Engineer: The target is an Acholeplasmataceae protein with a ribosomal protein eL8/eL30/eS12/Gadd45 domain: MEKTSALQVLGLANRANELVLGYDPVLSSIQKNKVKLVLIASDASSKTKDTFSKKCFFYKIEMLVVFTSSELSQALGRKTKIVGIKDQGFGELIKKRIEVK

The starting binder is an antibody Fv: VH: EVQLVESGGGLVQPGGSLRLSCAASGYTFTDYDIHWVRQAPGKGLEWIGGIILEIGKTIFSPKFKGRFTISADTSKNTAYLQMNSLRAEDTAVYYCARVAYNGSFDYWGQGTLVTVSS VL: DIQMTQSPSSLSASVGDRVTITCRASSSIEPFPVHWYQQKPGKAPKLLIYSDSNLQSGVPSRFSGSRSGTDFTLTISSLQPEDFATYYCQQYRGAFTFGQGTKVEIK

Backbone model:
């Protein structure tokens, strides 16, 4: 699977202002039901993954662990390990691109 | 075979408006993005913006945001570029192109000329 | 936004010459590759090379592409008369940016 397709869509979502970035902003957005998909870097700590897994489960928001922090940061042009997608359409498209061979 | 056909170009006065059409055929329209690229006489290629047809979202180069809008009618397999408040520097050939998952512009129309002149 | 700077802006070469065109990204675009286009006078651009080094269907094997860091190259191993055209590179991290073009003329 070539990750650049999904990462390109993530960059477009950022250009469209459909992302929330960072630990506290994403956690708050989960609690306010303002995000539709959460991406956590594969190299994030187990504690961070567990915290977001529990919150996403409680608020019925899908969480994926697919990309490293380096991959996310390069796609978005800033350091980040935690990304929330606000728009349903972008969220669905990113998931579709992750599944493409 | 994949085809893209632009139409709607012509002569327009400064401050005027014009809508370009991009009719697509030979593939599943909503599986690919449609983007607009222009080329002023003797100049290079300049990306304007596009529509992500799978989800109906538009994106723009910052230069064009506000004056230009992009839409599509999926029942007609057609994308549109609405251009407002046109200036002489908007004179160019306007292309529509299909953008594949790998970010390439893999099929282009032959372009339509827009001339903005007094 | 990422800028793509091509060099040279134009060149003249003889049939049979090896021609190299360079495109430089203003900052790293890893892991994103670059695409190359050929445009003949009065025609729309045509995709030539995608994802740094893959030839589009119907493109002769004398064309090749490569990358080194922020430098991307298009090479024509043995220039033919039909290769008279302007060549553009394109990046797609976050937005789409074309290089300014390289015009290739046959001596």
């Amino acid at each position: 699977m070539e990750k650049t397709s999904a990462l390109q869509v993530l960059g477009l979502a950022n250009r469209a202002n459909e992302l929330v970035l960072g630990y506290d902003p994403v956690l708050s957005s989960i609690q306010k039901n303002k995000v539709k998909l959460v991406l956590i870097a594969s190299d994030a700590s187990s504690k961070t993954k567990d915290t977001f897994s529990k919150k996403c489960f409680f608020y019925k928001i899908e969480m994926l662990v697919v990309f490293t922090s380096s991959e996310l940061s390069q796609a978005l042009g800033r350091k980040t390990k935690i990304v929330g997608i606000k728009d349903q359409g972008f969220g669905e498209l990113i998931k579709k691109r992750i599944e493409v061979k | 075979e994949v085809q893209l056909v632009e139409s709607g170009g012509g002569l327009v006065q400064p401050g005027g408006s014009l809508r370009l059409s991009c009719a697509a055929s030979g593939y599943t329209f909503t599986d690919y993005d449609i983007h607009w690229v222009r080329q002023a006489p003797g100049k290079g290629l300049e990306w304007i913006g596009g529509i992500i047809l799978e989800i109906g979202k538009t994106i723009f180069s910052p230069k064009f945001k506000g004056r230009f809008t992009i839409s599509a009618d999926t029942s007609k397999n057609t994308a549109y570029l609405q251009m407002n408040s046109l200036r002489a520097e908007d004179t160019a050939v306007y292309y529509c192109a299909r953008v594949a998952y790998n970010g390439s512009f893999d099929y282009w129309g032959q372009g339509t000329l827009v001339t903005v002149s007094s | 936004d990422i800028q793509m700077t091509q060099s040279p802006s134009s060149l003249s070469a003889s049939v049979g010459d090896r021609v190299t065109i360079t495109c430089r990204a203003s900052s790293s675009i890893e892991p994103f590759p670059v695409h190359w286009y050929q445009q003949k006078p009065g025609k729309a651009p045509k995709l030539l090379i995608y994802s740094d080094s893959n030839l589009q269907s119907g493109v002769p094997s004398r064309f090749s592409g490569s990358r080194s860091g922020t430098d991307f190259t298009l090479t024509i191993s043995s220039l033919q008369p039909e290769d008279f055209a302007t060549y553009y590179c394109q990046q797609y991290r976050g937005a789409f940016t074309f290089g300014q073009g390289t015009k290739v003329e046959i001596k």

Where do they meet?

Analyst: Mostly on the target's helices. Numbering each chain sequentially, heavy I52, I55 and I59 in CDR-H2 cover a hydrophobic patch of target L12, G89, F90 and L93. Heavy E54 forms salt bridges with target K96 and R97, and heavy K57 with target D87. Light F32 lies against target T4, L7 and Q8, while CDR-L3 reaches target Q8, R15 and Q74. All structures and binding outcomes here are computed, not measured.

Engineer: Take Y to H at heavy 101, E to Q at light 30 and G to L at light 94. Would you expect a stronger or weaker binder?

Analyst: Neither; predicted binding is comparable, so the parent sequence stays. Histidine trades packing on target V100 for hydrogen bonds to S5 and R97, glutamine's backbone bonds to target Q74, and leucine meets target A75 and L76. These additions bring no clear net gain.

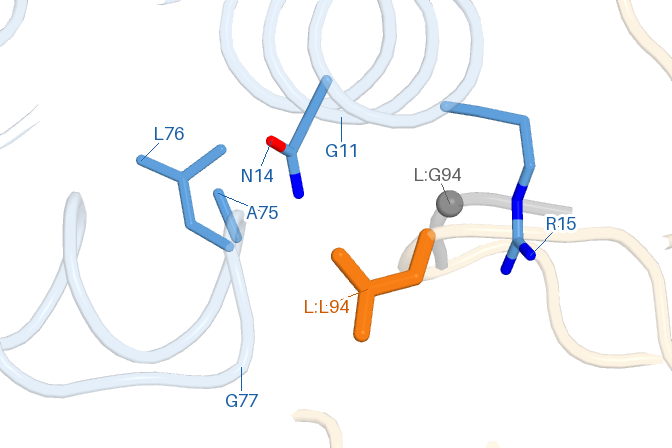
G to L at light 94 near target R15, A75 and L76, with old side chains gray, new ones orange and target residues blue throughout the close-ups. These views use one predicted model apiece and draw its polar contacts as dashes; the description keeps to bonds found in a majority of the models.

Engineer: Is Y to P at heavy 101, with E to Y at light 30, predicted to strengthen or weaken binding?

Analyst: Predicted to strengthen it, and both mutations enter the parent sequence. Proline stays against target R97 and gains a backbone hydrogen bond to S5, although the V100 contact and heavy E54's bridge to R97 go. Light 30 still only grazes target Q74. Proline may steady CDR-H3, but either mutation could be responsible.

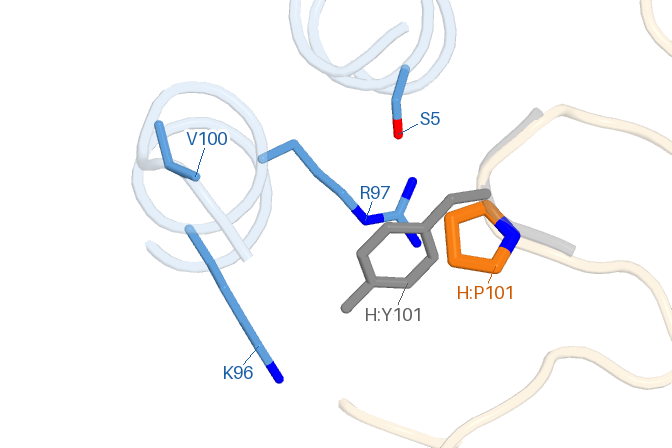
Y to P at heavy 101, near target S5, R97 and V100.

Engineer: True or false: P to Q at heavy 101, P to I at light 31 and Y to R at light 92 change binding very little.

Analyst: False; predicted binding deteriorates. Glutamine loses the bond to target S5. Isoleucine swaps packing on target T4 for a backbone bond, and arginine hydrogen-bonds to target Q8 where tyrosine bonds to T4. The new bonds apparently fail to cover the losses.

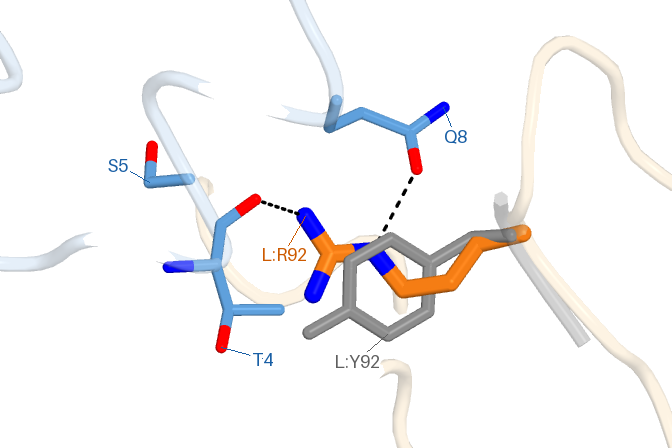
Y to R at light 92, near target T4, S5 and Q8.

Engineer: With I to M at heavy 55 and R to H at light 93, would you call the candidate stronger or weaker?

Analyst: Far weaker in the prediction, with no reliable bound structure to explain why. In the parent sequence, isoleucine covers target G89, F90 and L93, and arginine hydrogen-bonds to target Q74, so separate anchors may be disturbed together.

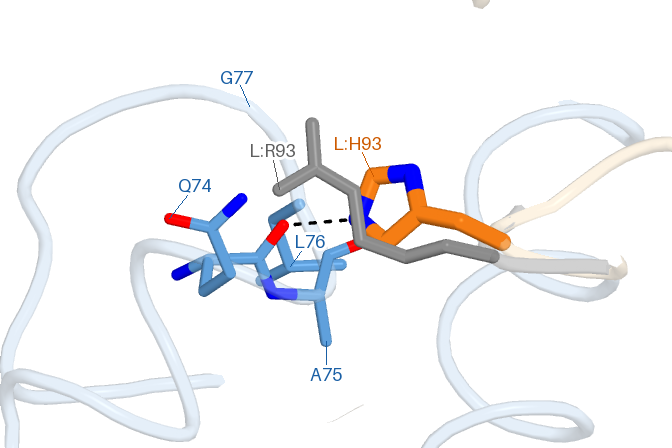
R to H at light 93, near target Q74 and A75.

Engineer: Do E to K at heavy 54, N to Y at heavy 102 and G to P at light 94 strengthen or weaken binding?

Analyst: They are predicted to weaken it. Lysine turns a salt bridge with target K96 into a likely repulsion. Proline rests on target G11 and R15 but loses glycine's backbone bond to R15, and tyrosine only brushes the target's N-terminal end.

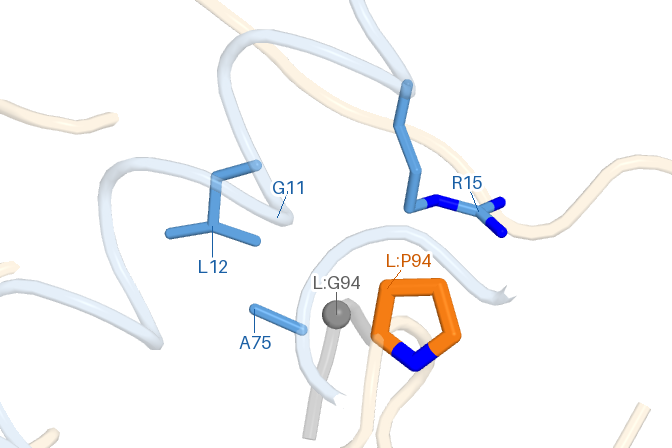
G to P at light 94, near target G11 and R15.

Engineer: True or false: I to V at heavy 55, P to A at light 31 and Y to F at light 92 make little difference.

Analyst: True, as modelled, and the parent sequence stays. Valine, branched like isoleucine, keeps target G89, F90 and L93 covered. Alanine's backbone bonds to target T4 and Q74. Phenylalanine loses tyrosine's hydrogen bond to T4 but packs against T4 and Q8, suggesting the hydroxyl is dispensable here.

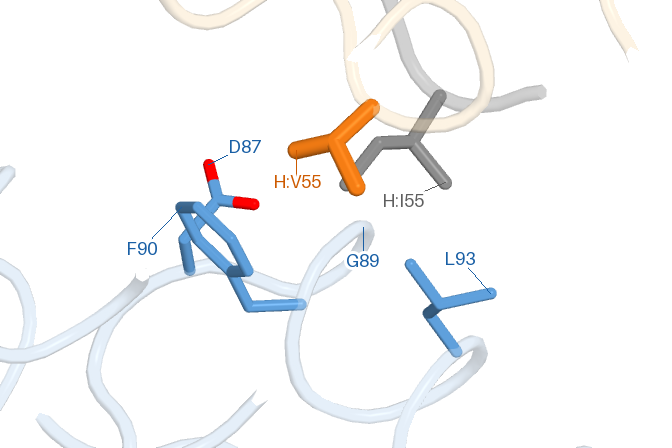
I to V at heavy 55, near target G89, F90 and L93.

Engineer: Would Y to S at light 30, F to R at light 32 and G to F at light 94 give a stronger or weaker binder?

Analyst: A much weaker one is predicted, and its placement is too uncertain to read contacts. Arginine puts charge where a ring lies on target T4, L7 and Q8, and phenylalanine might crowd the loop near target R15, but both explanations are guesses.

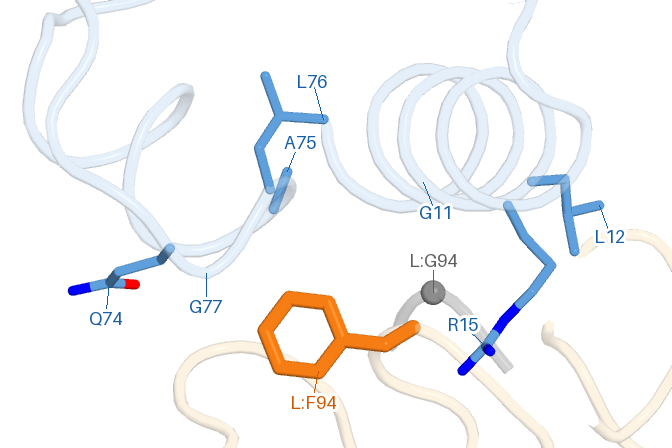
G to F at light 94, near target R15, A75 and L76.

Engineer: Are P to G at light 33, Y to W at light 92 and G to M at light 94 predicted to strengthen or weaken binding?

Analyst: To strengthen it, by the prediction, and all three join the parent sequence. Tryptophan's broad ring spreads over target T4, S5 and Q8, and its backbone bonds to Q8. Flexible methionine keeps the backbone bond to target R15 while reaching A75, L76 and G77. Light 33 has no steady contact either way. The added packing plausibly outweighs what light P31 loses on target T4 and light R93 on target A75.

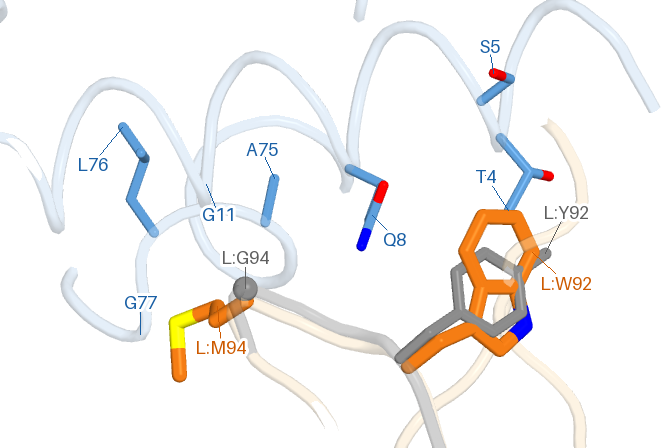
G to M at light 94 and Y to W at light 92, near target T4, Q8, A75 and L76.

Engineer: True or false: P to K at light 31 with F to R at light 96 hardly changes binding.

Analyst: False; computed binding falls sharply. Both positions only skim the target before and after, so their own contacts don't explain it. Heavy P101 loses target S5 and R97, and light W92 loses S5, suggesting that the new charges shift neighbouring loops.

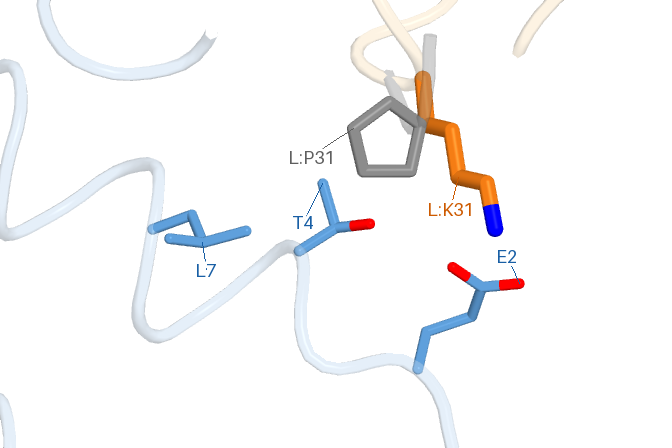
P to K at light 31, near target E2, T4 and L7.

Engineer: Given F to D at light 32 and F to Y at light 96, is the candidate stronger or weaker?

Analyst: It is predicted to be far weaker. Aspartate gives up the ring's packing on target T4, L7 and Q8, and a small charged group probably suits that surface poorly. Tyrosine gains a hydrogen bond to target Q8, but heavy P101 again loses target S5 and R97.

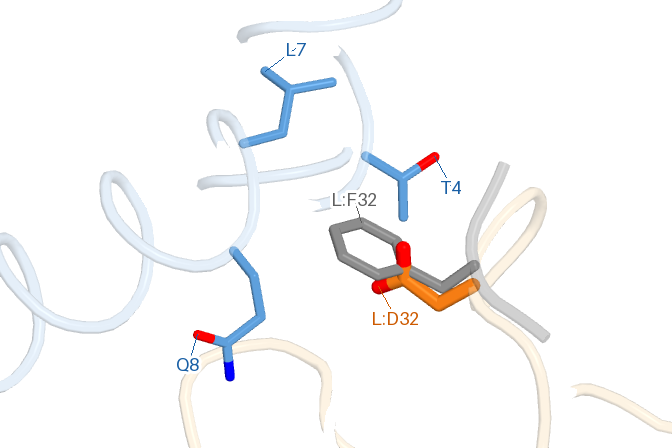
F to D at light 32, near target T4, L7 and Q8.

Engineer: Should I to M at heavy 52, F to L at light 32 and F to I at light 96 strengthen or weaken binding?

Analyst: They are expected to weaken it greatly, and no trustworthy complex emerges. In the parent sequence, heavy I52 touches target F90 and light F32 spans target T4, L7 and Q8. Every replacement is hydrophobic, so shape seems to matter too.

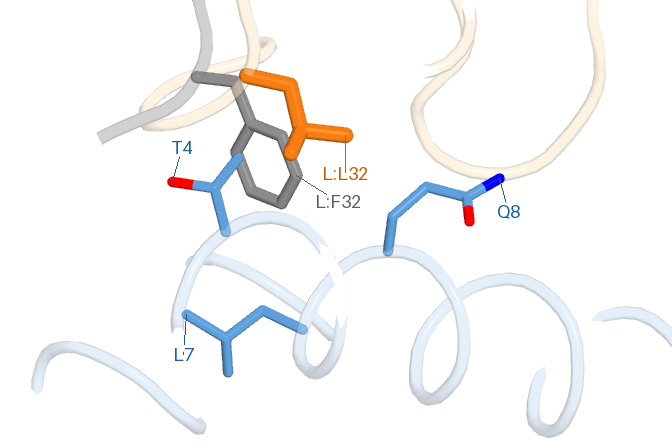
F to L at light 32, near target T4, L7 and Q8.

Engineer: True or false: P to I at light 31 and F to N at light 32 leave binding much the same.

Analyst: False; predicted binding deteriorates badly. Isoleucine picks up target L7, but asparagine only grazes Q8. Light W92 loses target T4, and heavy P101 loses target S5 and R97. A hydrophobic neighbour apparently cannot stand in for the ring.

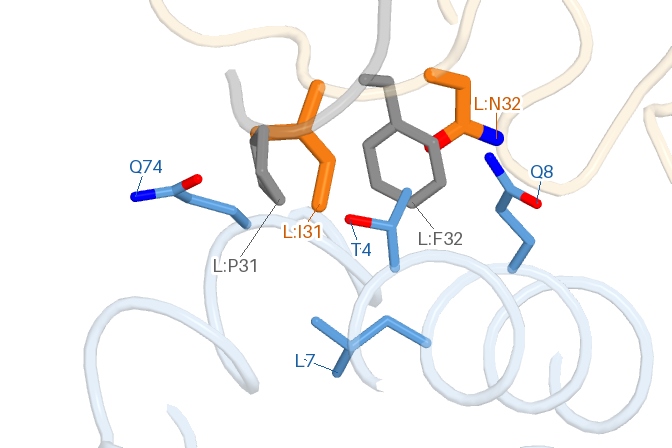
P to I at light 31 and F to N at light 32, near target T4, L7 and Q8.

Engineer: Would T to E at heavy 58, S to P at light 28 and R to H at light 93 make it stronger or weaker?

Analyst: Weaker, as computed. Arginine bonds to both the backbone and side chain of target Q74, whereas histidine keeps only the backbone bond, perhaps for lack of reach. Proline adds its own backbone bond to Q74, and glutamate loses threonine's faint touch on target A16.

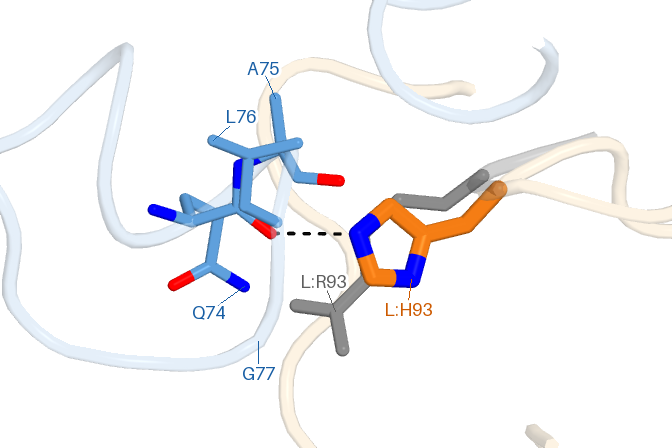
R to H at light 93, near target Q74 and A75.

Engineer: Is a candidate with I to M at heavy 55, P to Y at heavy 101 and A to W at light 95 predicted to gain or lose binding?

Analyst: Predicted to lose a great deal. Methionine keeps target L93 but leaves G89 and F90, and heavy I52 also loses F90. Tryptophan settles on target R15, while light M94 loses its R15 bond and A75 contact. Tyrosine adds target E2 and V100, seemingly too little to repay the loosened hydrophobic patch and CDR-L3.

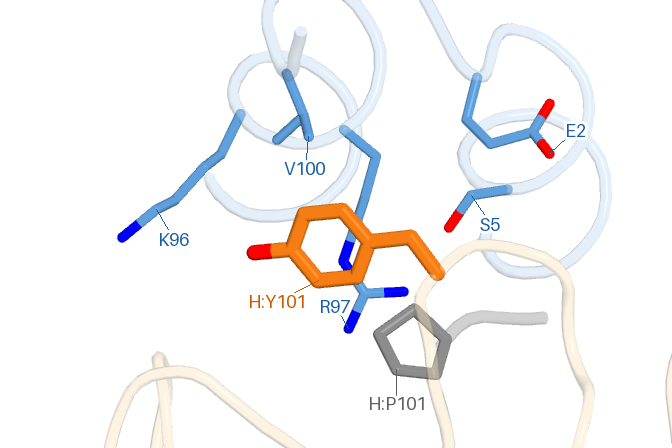
P to Y at heavy 101, near target E2, S5, R97 and V100.

Engineer: True or false: I to W at heavy 59, with F to Y at both light 32 and light 96, changes binding very little.

Analyst: False; modelled binding drops steeply, and the contacts cannot be trusted. Tryptophan may be too bulky for isoleucine's place on target L12, or the added hydroxyls may fit poorly.

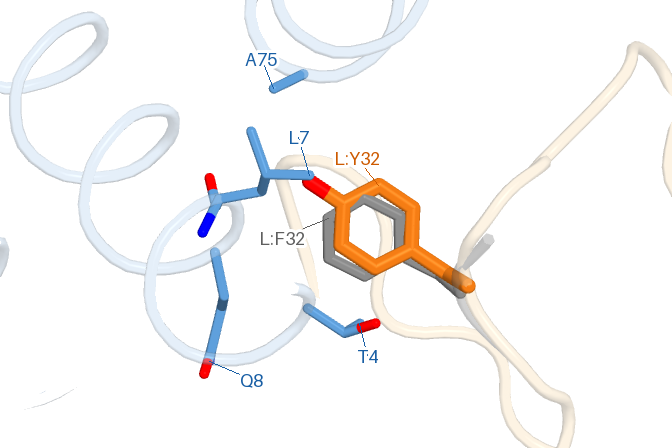
F to Y at light 32, near target T4, L7 and Q8.

Engineer: Suppose R to I at light 93, A to P at light 95 and F to T at light 96. Stronger or weaker?

Analyst: Much weaker, by the prediction. Isoleucine touches target Q74 without arginine's hydrogen bonds, proline leans on target R15, and threonine has no steady contact. Light W92 and M94 lose their backbone bonds to target Q8 and R15, which suggests a reshaped CDR-L3.

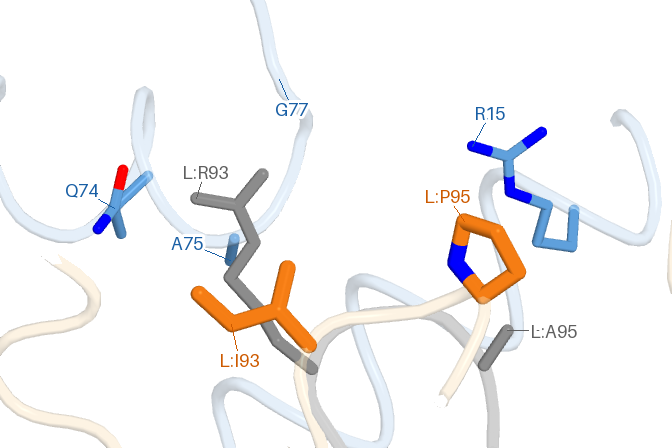
R to I at light 93 and A to P at light 95, near target R15 and Q74.

Engineer: Does E to Q at heavy 54, with F to I at light 32, strengthen or weaken binding?

Analyst: It is predicted to weaken it severely. Neutral glutamine cannot keep the salt bridge to target K96, and isoleucine holds target T4 but loses L7 and Q8. Light W92's backbone bond to Q8 also goes. Either mutation could account for the drop.

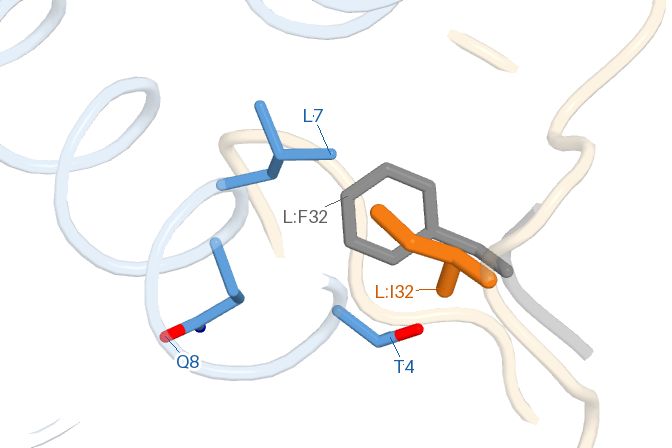
F to I at light 32, near target T4, L7 and Q8.

Engineer: Which candidate is best overall?

Analyst: The one carrying Y to P at heavy 101 and, on the light chain, E to Y at 30, P to G at 33, Y to W at 92 and G to M at 94. Its predicted binding is far better than the starting design's, with moderate confidence in the interface. Its sequence is: VH: EVQLVESGGGLVQPGGSLRLSCAASGYTFTDYDIHWVRQAPGKGLEWIGGIILEIGKTIFSPKFKGRFTISADTSKNTAYLQMNSLRAEDTAVYYCARVAPNGSFDYWGQGTLVTVSS VL: DIQMTQSPSSLSASVGDRVTITCRASSSIYPFGVHWYQQKPGKAPKLLIYSDSNLQSGVPSRFSGSRSGTDFTLTISSLQPEDFATYYCQQWRMAFTFGQGTKVEIK

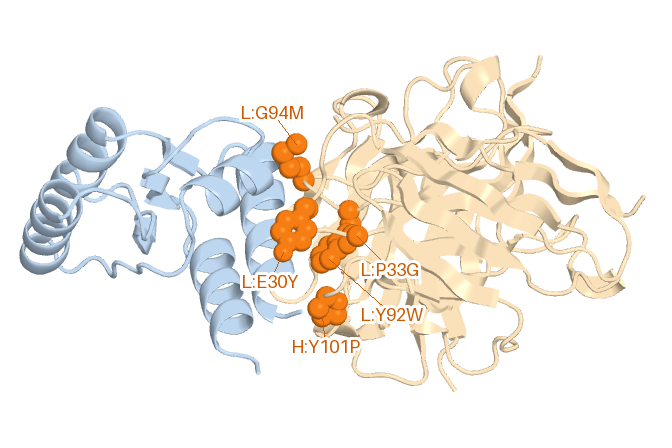
The whole final complex, with the target pale blue, the binder pale orange and side chains that differ from the start as orange spheres.

Engineer: What does this target want from a binder?

Analyst: On the heavy chain, the predictions favor branched hydrophobic residues at 52, 55 and 59 over target L12, F90 and L93. Valine appears acceptable at 55, whereas both candidates with methionine there fare badly. Around that patch they favor complementary charges, heavy E54 for target K96 and heavy K57 for target D87, with heavy P101 beside target S5 and R97.

On the light chain, they favor aromatic rings, F32 and W92, along the target helix from T4 to Q8, and a long hydrogen-bond donor, R93, for target Q74. Light 94 seems to suit a flexible hydrophobic side chain that reaches target A75 and L76 while preserving the backbone bond to R15.

They argue against removing heavy E54's negative charge or replacing light R93, F32 or F96. Every candidate that changes either phenylalanine is predicted to bind far more weakly, although F96 scarcely meets the target and may instead support the loops. Since the mutations always come in groups, each of these preferences remains an inference.